# Annotated Variants of a Helical Minibinder for a Plasmid Stabilization System Protein

The target is a plasmid stabilization system protein from Myxococcales.

Target sequence: MARGRLIWSTGALADLQEIADYIALDKPDAAGRWAKVLAAMAEQAAELPFAGRRVPEFARDDVREVIKRGYRVVYQVGDERVVIYAVSEGHRRLPVDILDR

Starting binder: MSKYEKIKEPIREIFDDPDISLEIKVPLLIAFAAAVAKRNPEKREEIIEASTELAEGLLELDEGENEEEIKQKIKKLIKIIEEALEELEKKEQ

Predicted starting complex, target first:
């Protein structure tokens, strides 16, 4: 069962809050598109975990990314769950410690 | 369409969509709730309480047995968020 539950790391939850802080009230036209795009990306990570690309910085088969509409979702594929470790907007680089958050 | 309606409409579309799992809906909603609470101190305590109830409910979710209870907590938090946004709109008038 390669696709169990979808889990968000503490760091990924913080990433969501950061993005929500500057989009939801400061860029209202983007708020709805942002939420829909991220929901679709998370669903793809959970349903088709190995369709994501390997993350260049880590070169591990079990760490994947989905990039869509200027957003990047980084996740790890486990035996019975997928864990989202980072969410970033295209203007941000990935933290070097994303798997440790 | 006011900017607050531009925020509220997409939130309802996503959280009313039955095909999006609770494991996706809840983190997104709590992130929005936190952003709104930061900007509306008068609603902050109410938002935090509703967000905590929702997060605790999801942690207790066991194979869908209390899924309807979680959906009701989502609706409660959305209503509070919408009220908080309306108060922010009034302050900007």
């Amino acid at each position: 069962m390669a696709r169990g539950r979808l889990i968000w790391s503490t760091g990924a939850l913080a990433d969501l809050q950061e993005i929500a802080d500057y989009i939801a009230l400061d860029k209202p036209d983007a708020a709805g598109r942002w939420a829909k795009v991220l929901a679709a990306m998370a669903e793809q990570a959970a349903e088709l975990p190995f369709a994501g690309r390997r993350v260049p910085e880590f070169a591990r088969d079990d760490v994947r990314e989905v990039i869509k509409r200027g957003y990047r979702v980084v996740y790890q594929v486990g035996d019975e769950r997928v864990v989202i470790y980072a969410v970033s907007e295209g203007h941000r680089r990935l933290p070097v410690d994303i798997l440790d958050r | 369409m006011s900017k607050y309606e531009k925020i509220k409409e997409p939130i309802r579309e996503i959280f009313d969509d039955p095909d999006i799992s609770l494991e996706i809906k809840v983190p997104l909603l709590i992130a929005f709730a936190a952003a709104v609470a930061k900007r509306n101190p008068e609603k902050r305590e109410e938002i935090i309480e509703a967000s905590t109830e929702l997060a605790e409910g999801l942690l207790e979710l066991d194979e869908g047995e209390n899924e309807e209870e979680i959906k009701q907590k989502i609706k409660k938090l959305i209503k509070i968020i919408e009220e908080a946004l309306e108060e922010l709109e009034k302050k900007e008038q």

Every structure and outcome below is computed: the verdicts on binding reflect how good an interface is predicted to be, and no experiment stands behind them.

## K3R, P10L, P27S and A35E

This variant mutates K3 and P10 in the binder's helix 1 and P27 and A35 in its helix 2. It scores far below the incumbent, the starting design, which stays in place. In the incumbent, K3 packs against target P28, P10 against G32, P27 against W8 and L13, and A35 against A20. The model finds no reliable placement for the mutated binder, so its new contacts can't be read. One likely problem is A35E, which puts a much larger side chain where a small alanine sat against the target's own alanine.

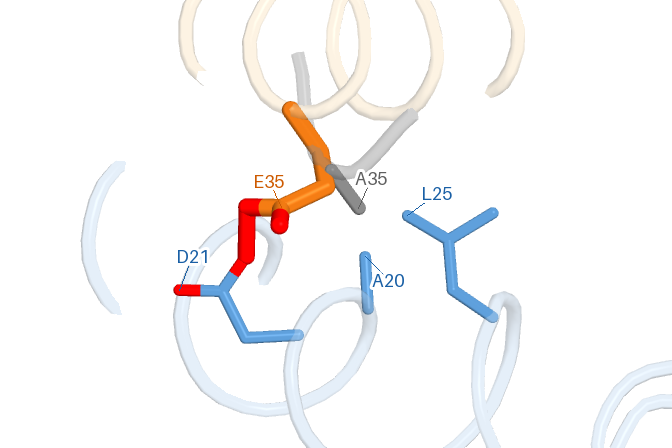
Close-up of A35E, with the old side chain in gray, the new one in orange and target residues A20, D21 and L25 in blue. The close-ups each come from a single predicted structure, whose polar contacts are dashed; the text follows the consensus of the predictions, so the two can differ.

## E23K and A31I

Both mutations are in helix 2, and together they are predicted to diminish binding severely. The incumbent stays. Before the change, the backbone of E23 hydrogen-bonds to target W8, and binder A31 packs against L16. Afterwards the model again settles on no dependable pose. E23K turns a negative side chain positive near a target strand that carries R5, so charge repulsion may contribute, but the pair can't be separated here.

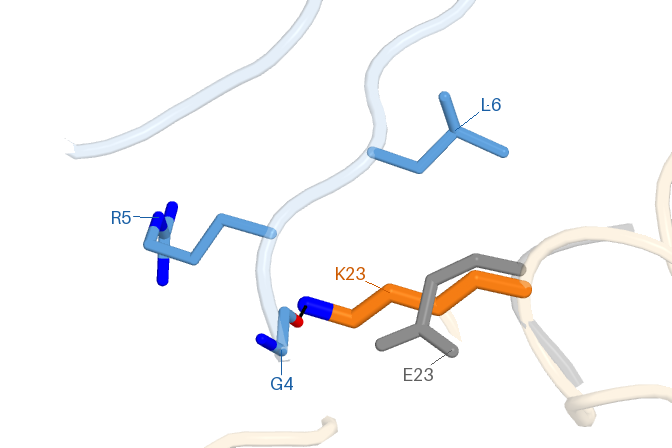
Close-up of E23K, with target residues G4, R5 and L6.

## I14E and P27F

I14 is in helix 1 and P27 in helix 2. The predicted effect of changing both is strongly negative, and the incumbent is kept. I14 had rested on target A35, and P27 on W8 and L13. With both mutations, the binder has no trustworthy placement. A plausible reason is that I14E swaps a greasy side chain for a charged one at a nonpolar contact. What P27F contributes remains unknown.

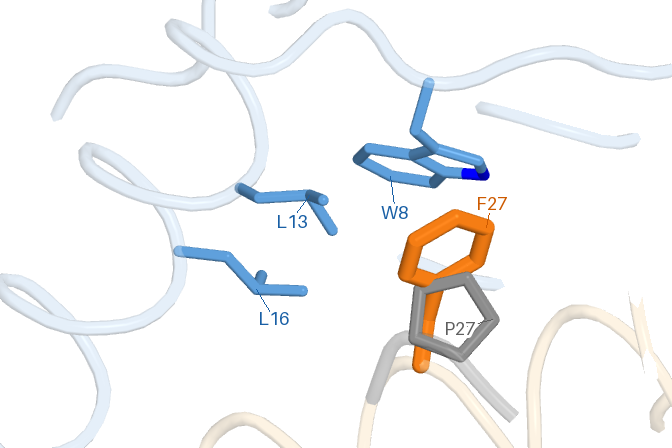
Close-up of P27F, with target residues W8, L13 and L16.

## K38Q and R39Q

These neighbors lie toward the end of helix 2, and replacing both with glutamine gives a variant that ranks below the incumbent, which is retained. K38 had formed a salt bridge with target D21, and R39 one with D26 while also packing on L25. Q38 now makes only marginal contact with D21. Q39 keeps L25 and hydrogen-bonds to the backbone of A24, but its link to D26 is gone. The likely cost is charge: glutamine is polar but neutral, so it can't form a salt bridge with an aspartate.

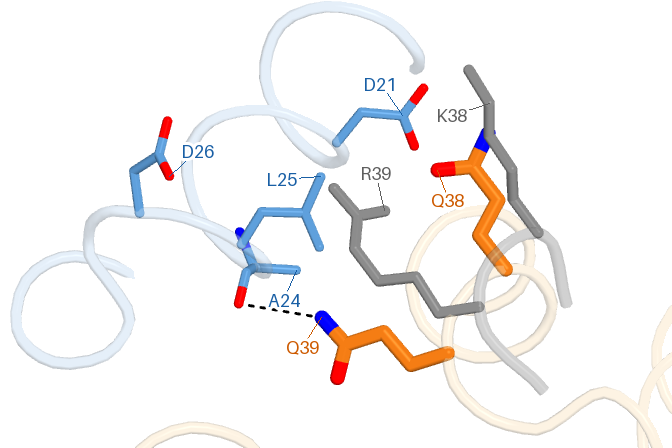
Close-up of K38Q and R39Q, with target residues D21, A24, L25 and D26.

## K3E and R39Y

With one mutation in helix 1 and one in helix 2, this variant scores far below the incumbent, which remains the starting design. E3 still packs on target P28. Y39 contacts A24, including a hydrogen bond to its backbone, but gives up both L25 and the salt bridge with D26. Elsewhere, K6 loses its salt bridge with D29. The loss of two charge pairs probably hurts, though the contacts don't show which mutation matters more.

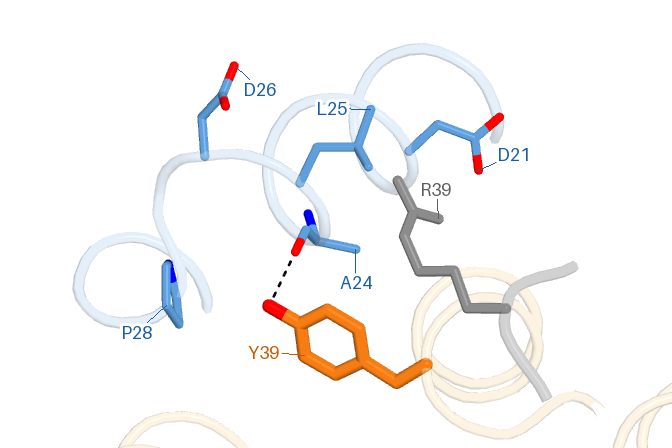
Close-up of R39Y, with target residues D21, A24, L25, D26 and P28.

## E13D, I14T, L28P and K38R

The first two mutations are in helix 1 and the others in helix 2. As a set they are predicted to be deleterious, so the incumbent stands. D13 loses the contact and salt bridge that E13 made with target K36. T14 still touches A35 and adds K36. P28 keeps L16 and gains W8, but loses W34, L38 and A39, while R38 preserves the salt bridge with D21. The smaller nonpolar surface at position 28 may be part of the cost, alongside the lost charge pair at position 13.

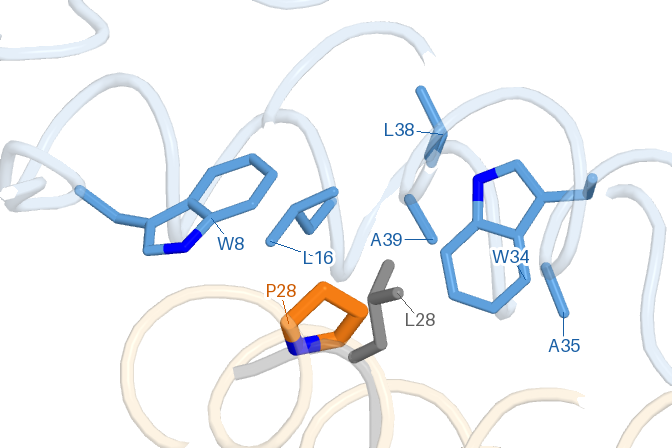
Close-up of L28P, with target residues W8, L16, W34, A35, L38 and A39.

## I24V and A34Q

Here both mutations are in helix 2, and the variant ranks higher than the incumbent. It takes over, carrying V24 and Q34 forward. V24 keeps target A39, A42 and E43 but drops L6, as a slightly smaller side chain might. Q34 now packs on Q17, which A34 only grazed. S21, in the loop before helix 2, also gains hydrogen bonds to E43 from both its side chain and its backbone. The added polar contacts may explain the gain, but the two mutations aren't tested apart.

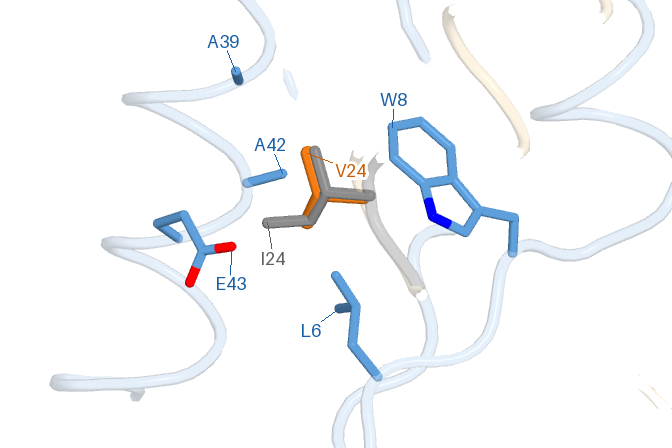
Close-up of I24V, with target residues L6, W8, A39, A42 and E43.

## I7L, D19S, Q34M and G57A

These mutations are spread over helix 1, the loop, helix 2 and helix 3. Their combined effect is predicted to be neutral, and the incumbent is unchanged. L7 keeps target P28 but loses L25, and M34 makes less of Q17 than Q34 did. F32 also lets go of W34. S19 touches E43 as lightly as D19 did, and position 57 has no steady target contact either way. The contacts alone would suggest a small loss, so they don't explain the level result.

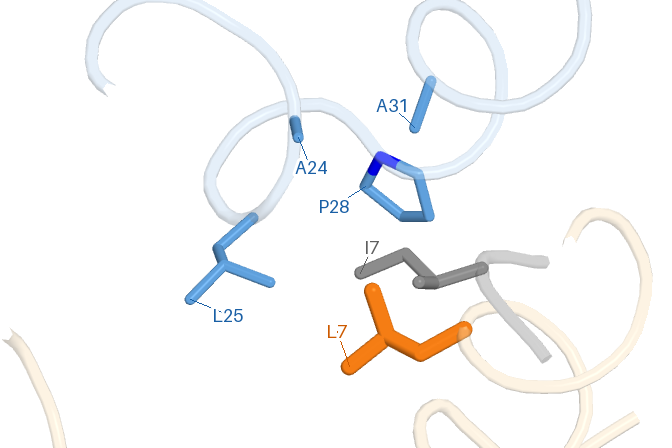
Close-up of I7L, with target residues A24, L25, P28 and A31.

## Y4F and S21L

Y4 is in helix 1 and S21 in the loop before helix 2. This pair is predicted to boost binding, and the new incumbent carries F4 and L21. Position 4 has no steady target contact before or after. At position 21, the serine's side-chain hydrogen bonds to target R3 and E43 give way to packing on the same residues, while the backbone hydrogen bond to E43 survives. Binder D62 gains a salt bridge with R5, and I20 loses A39. That new charge pair is a possible source of the gain, though neither mutation is isolated.

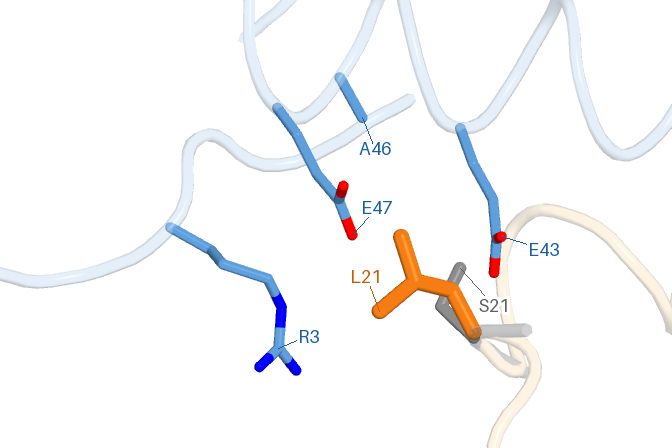
Close-up of S21L, with target residues R3, E43, A46 and E47.

## I7L, P10V, I20M and L21S

Two mutations are in helix 1 and two in the loop, and one of them returns position 21 to serine. The predicted effect is positive, so L7, V10, M20 and S21 all enter the incumbent. L7 packs on target A24 as well as L25, V10 meets G32, and M20 reaches A39. S21 recovers its hydrogen bonds to R3 and E43. F4 now touches L25, and the E23 side chain hydrogen-bonds to the backbone of L6. Some contacts made by I14, V24 and L28 disappear. A better spread of nonpolar contacts is a reasonable inference, but credit belongs to the set.

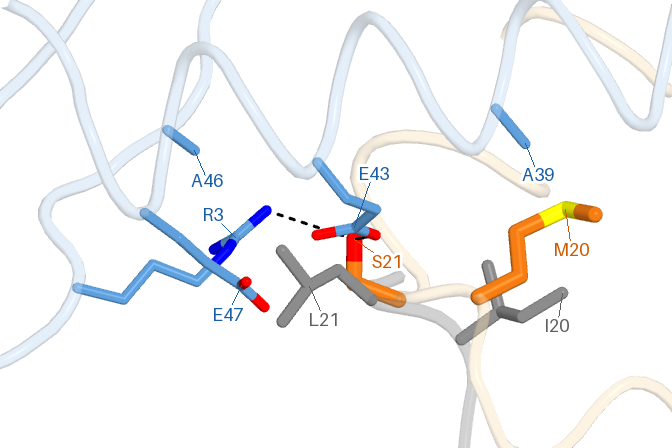
Close-up of I20M and L21S, with target residues R3, A39, E43, A46 and E47.

## K6M, V10A, P27L and A31V

With two mutations in each of helices 1 and 2, this variant ranks below the incumbent, which stays. M6 still packs on target P28 and D29 but can't keep K6's salt bridge with D29. A10 touches the target's A31 instead of G32. L27 trades L13 for L16, and V31 trades L16 for Q17 and A20. S21 and E23 also lose polar links to R3. Losing the positive charge at position 6 is one plausible cost among several.

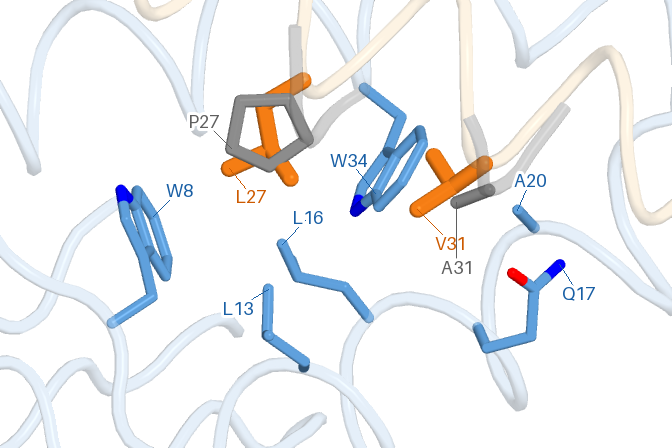
Close-up of P27L and A31V, with target residues W8, L13, L16, Q17, A20 and W34.

## S21E and F32L

One mutation is in the loop and the other in helix 2. The variant scores level with the incumbent, which is kept. E21 loses the side-chain hydrogen bonds to target R3 and E43, packs on M1 and keeps its backbone bond to E43. L32 still covers A24 and W34 but no longer A31 or A35. L28 and L61 gain contacts, which may offset some of the loss. Leucine is also nonpolar, so much of the character of position 32 is preserved.

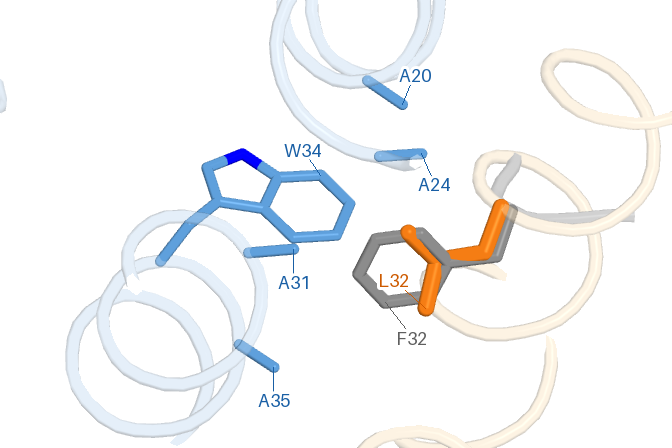
Close-up of F32L, with target residues A20, A24, A31, W34 and A35.

## L7H, E23V, I30F and F32H

L7 is in helix 1 and the other three are in helix 2. Together these mutations are predicted to be strongly deleterious, and the incumbent holds. V23 keeps target L6 and the backbone bond to W8, but loses the salt bridge with R3, the packing on R5 and the side-chain bond to the backbone of L6. H32 retains only W34. H7 keeps its packing and adds a bond to the backbone of A24, while position 30 hardly changes. The loss of negative charge opposite R3 is a likely contributor.

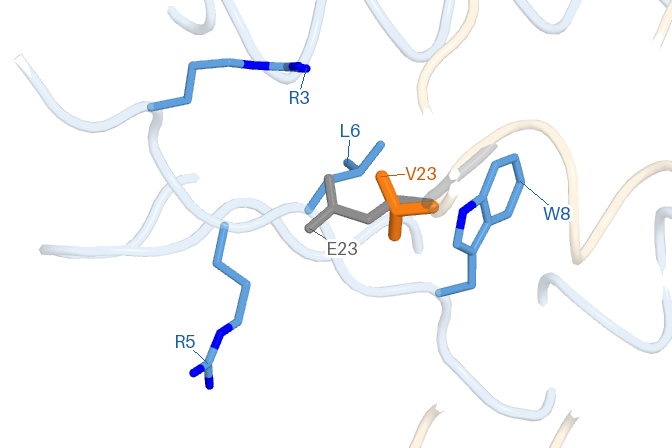
Close-up of E23V, with target residues R3, R5, L6 and W8.

## K38E and L88M

K38 is in helix 2 and L88 in helix 4. Changing both is predicted to make little difference, so the incumbent remains. E38 loses the salt bridge with target D21, as expected when two negative side chains face each other, and now contacts it only weakly. M88 brushes L25 much as L88 did. The contacts don't explain why such a charge reversal costs so little.

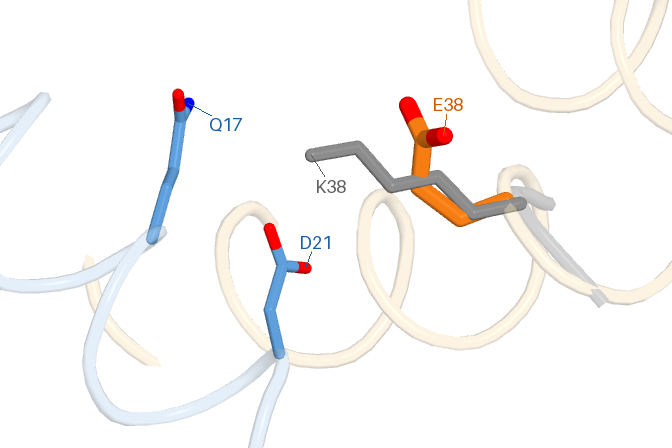
Close-up of K38E, with target residues Q17 and D21.

## L7K and A35I

This variant combines a helix 1 mutation with one in helix 2, and it ranks far below the incumbent, which is retained. K7 loses target A24 and L25, leaving a faint contact with P28. I35 keeps A20 and adds A24, yet K3 and K6 lose P28 and F4 loses L25. I35 may be too bulky for this spot, pushing helix 1 away, but the charged K7 in a nonpolar patch could also be responsible.

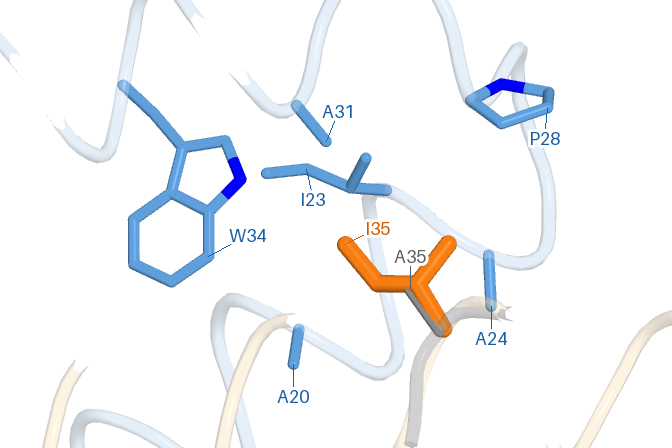
Close-up of A35I, with the old binder laid onto the new pose and target residues A20, I23, A24, P28, A31 and W34.

## V10I and D19S

With V10 in helix 1 and D19 in the loop, this variant performs about the same as the incumbent, which therefore stays. I10 keeps target G32 and adds P28, while S19 touches E43 as lightly as D19 did. Isoleucine is only slightly larger than valine and equally nonpolar, which fits a neutral result.

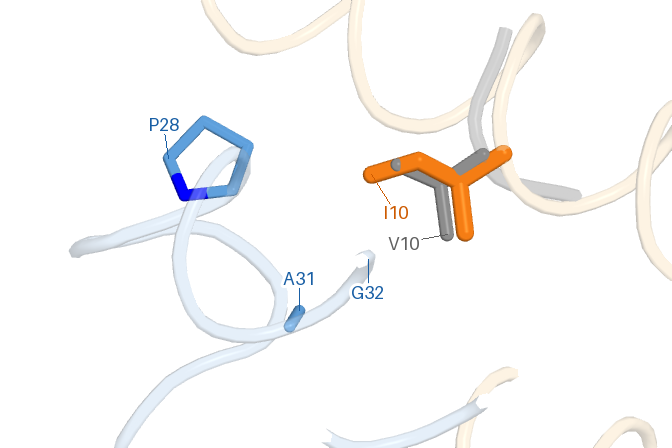
Close-up of V10I, with target residues P28, A31 and G32.

## The final design

The best design overall is the incumbent that emerged from I7L, P10V, I20M and L21S. Relative to the start it carries Y4F, I7L, P10V, I20M, I24V and A34Q, with serine back at position 21. It is predicted to rank far above the starting design.

Final binder: MSKFEKLKEVIREIFDDPDMSLEVKVPLLIAFAQAVAKRNPEKREEIIEASTELAEGLLELDEGENEEEIKQKIKKLIKIIEEALEELEKKEQ

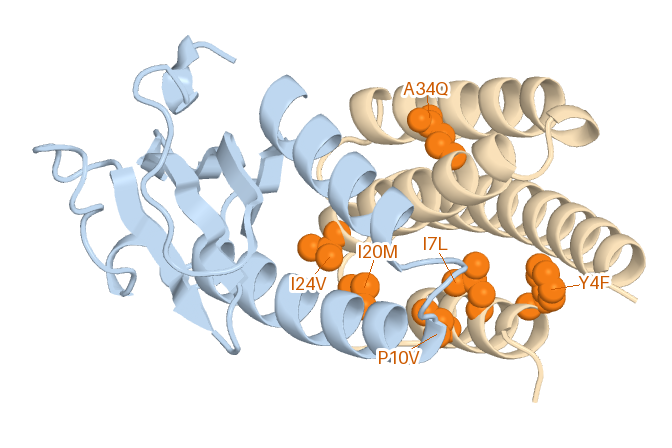
The whole final complex, with the target in pale blue, the binder in pale orange and the side chains that differ from the start as orange spheres.

## What this target wants from a binder

The predictions favor a binder whose helices 1 and 2 carry most of the interface. In helix 1, positions 7, 10 and 14 suit medium-sized nonpolar side chains facing target L25, G32 and A35. Valine and isoleucine look interchangeable at position 10, while every variant with a polar or charged residue at 7 or 14 ranks lower. K6, paired with D29, is worth keeping.

In helix 2, E23 sits near R3 and R5, and both variants that remove its negative charge fare far worse. R39 pairs with D26, and both replacements there accompany losses. K38 also forms a salt bridge, with D21, but seems more expendable, since K38E came at no clear cost. Position 32 favors a large nonpolar side chain: leucine is tolerated, while histidine appears in a losing set. Position 35 should stay small, and enlarging binder A31 also goes with poorer predictions. P27 and L28 are best left alone, because every variant that changes them ranks lower.

The loop is more forgiving. Serine, leucine and glutamate at position 21 all appear in variants that hold level or improve, and each keeps the backbone hydrogen bond to E43.

The main things to avoid are charge in the nonpolar patches, bulk at the small helix 2 positions, and loss of the charges facing R3, D26 and D29. Most mutations were tested in combination, so these are leads to test singly, not settled rules.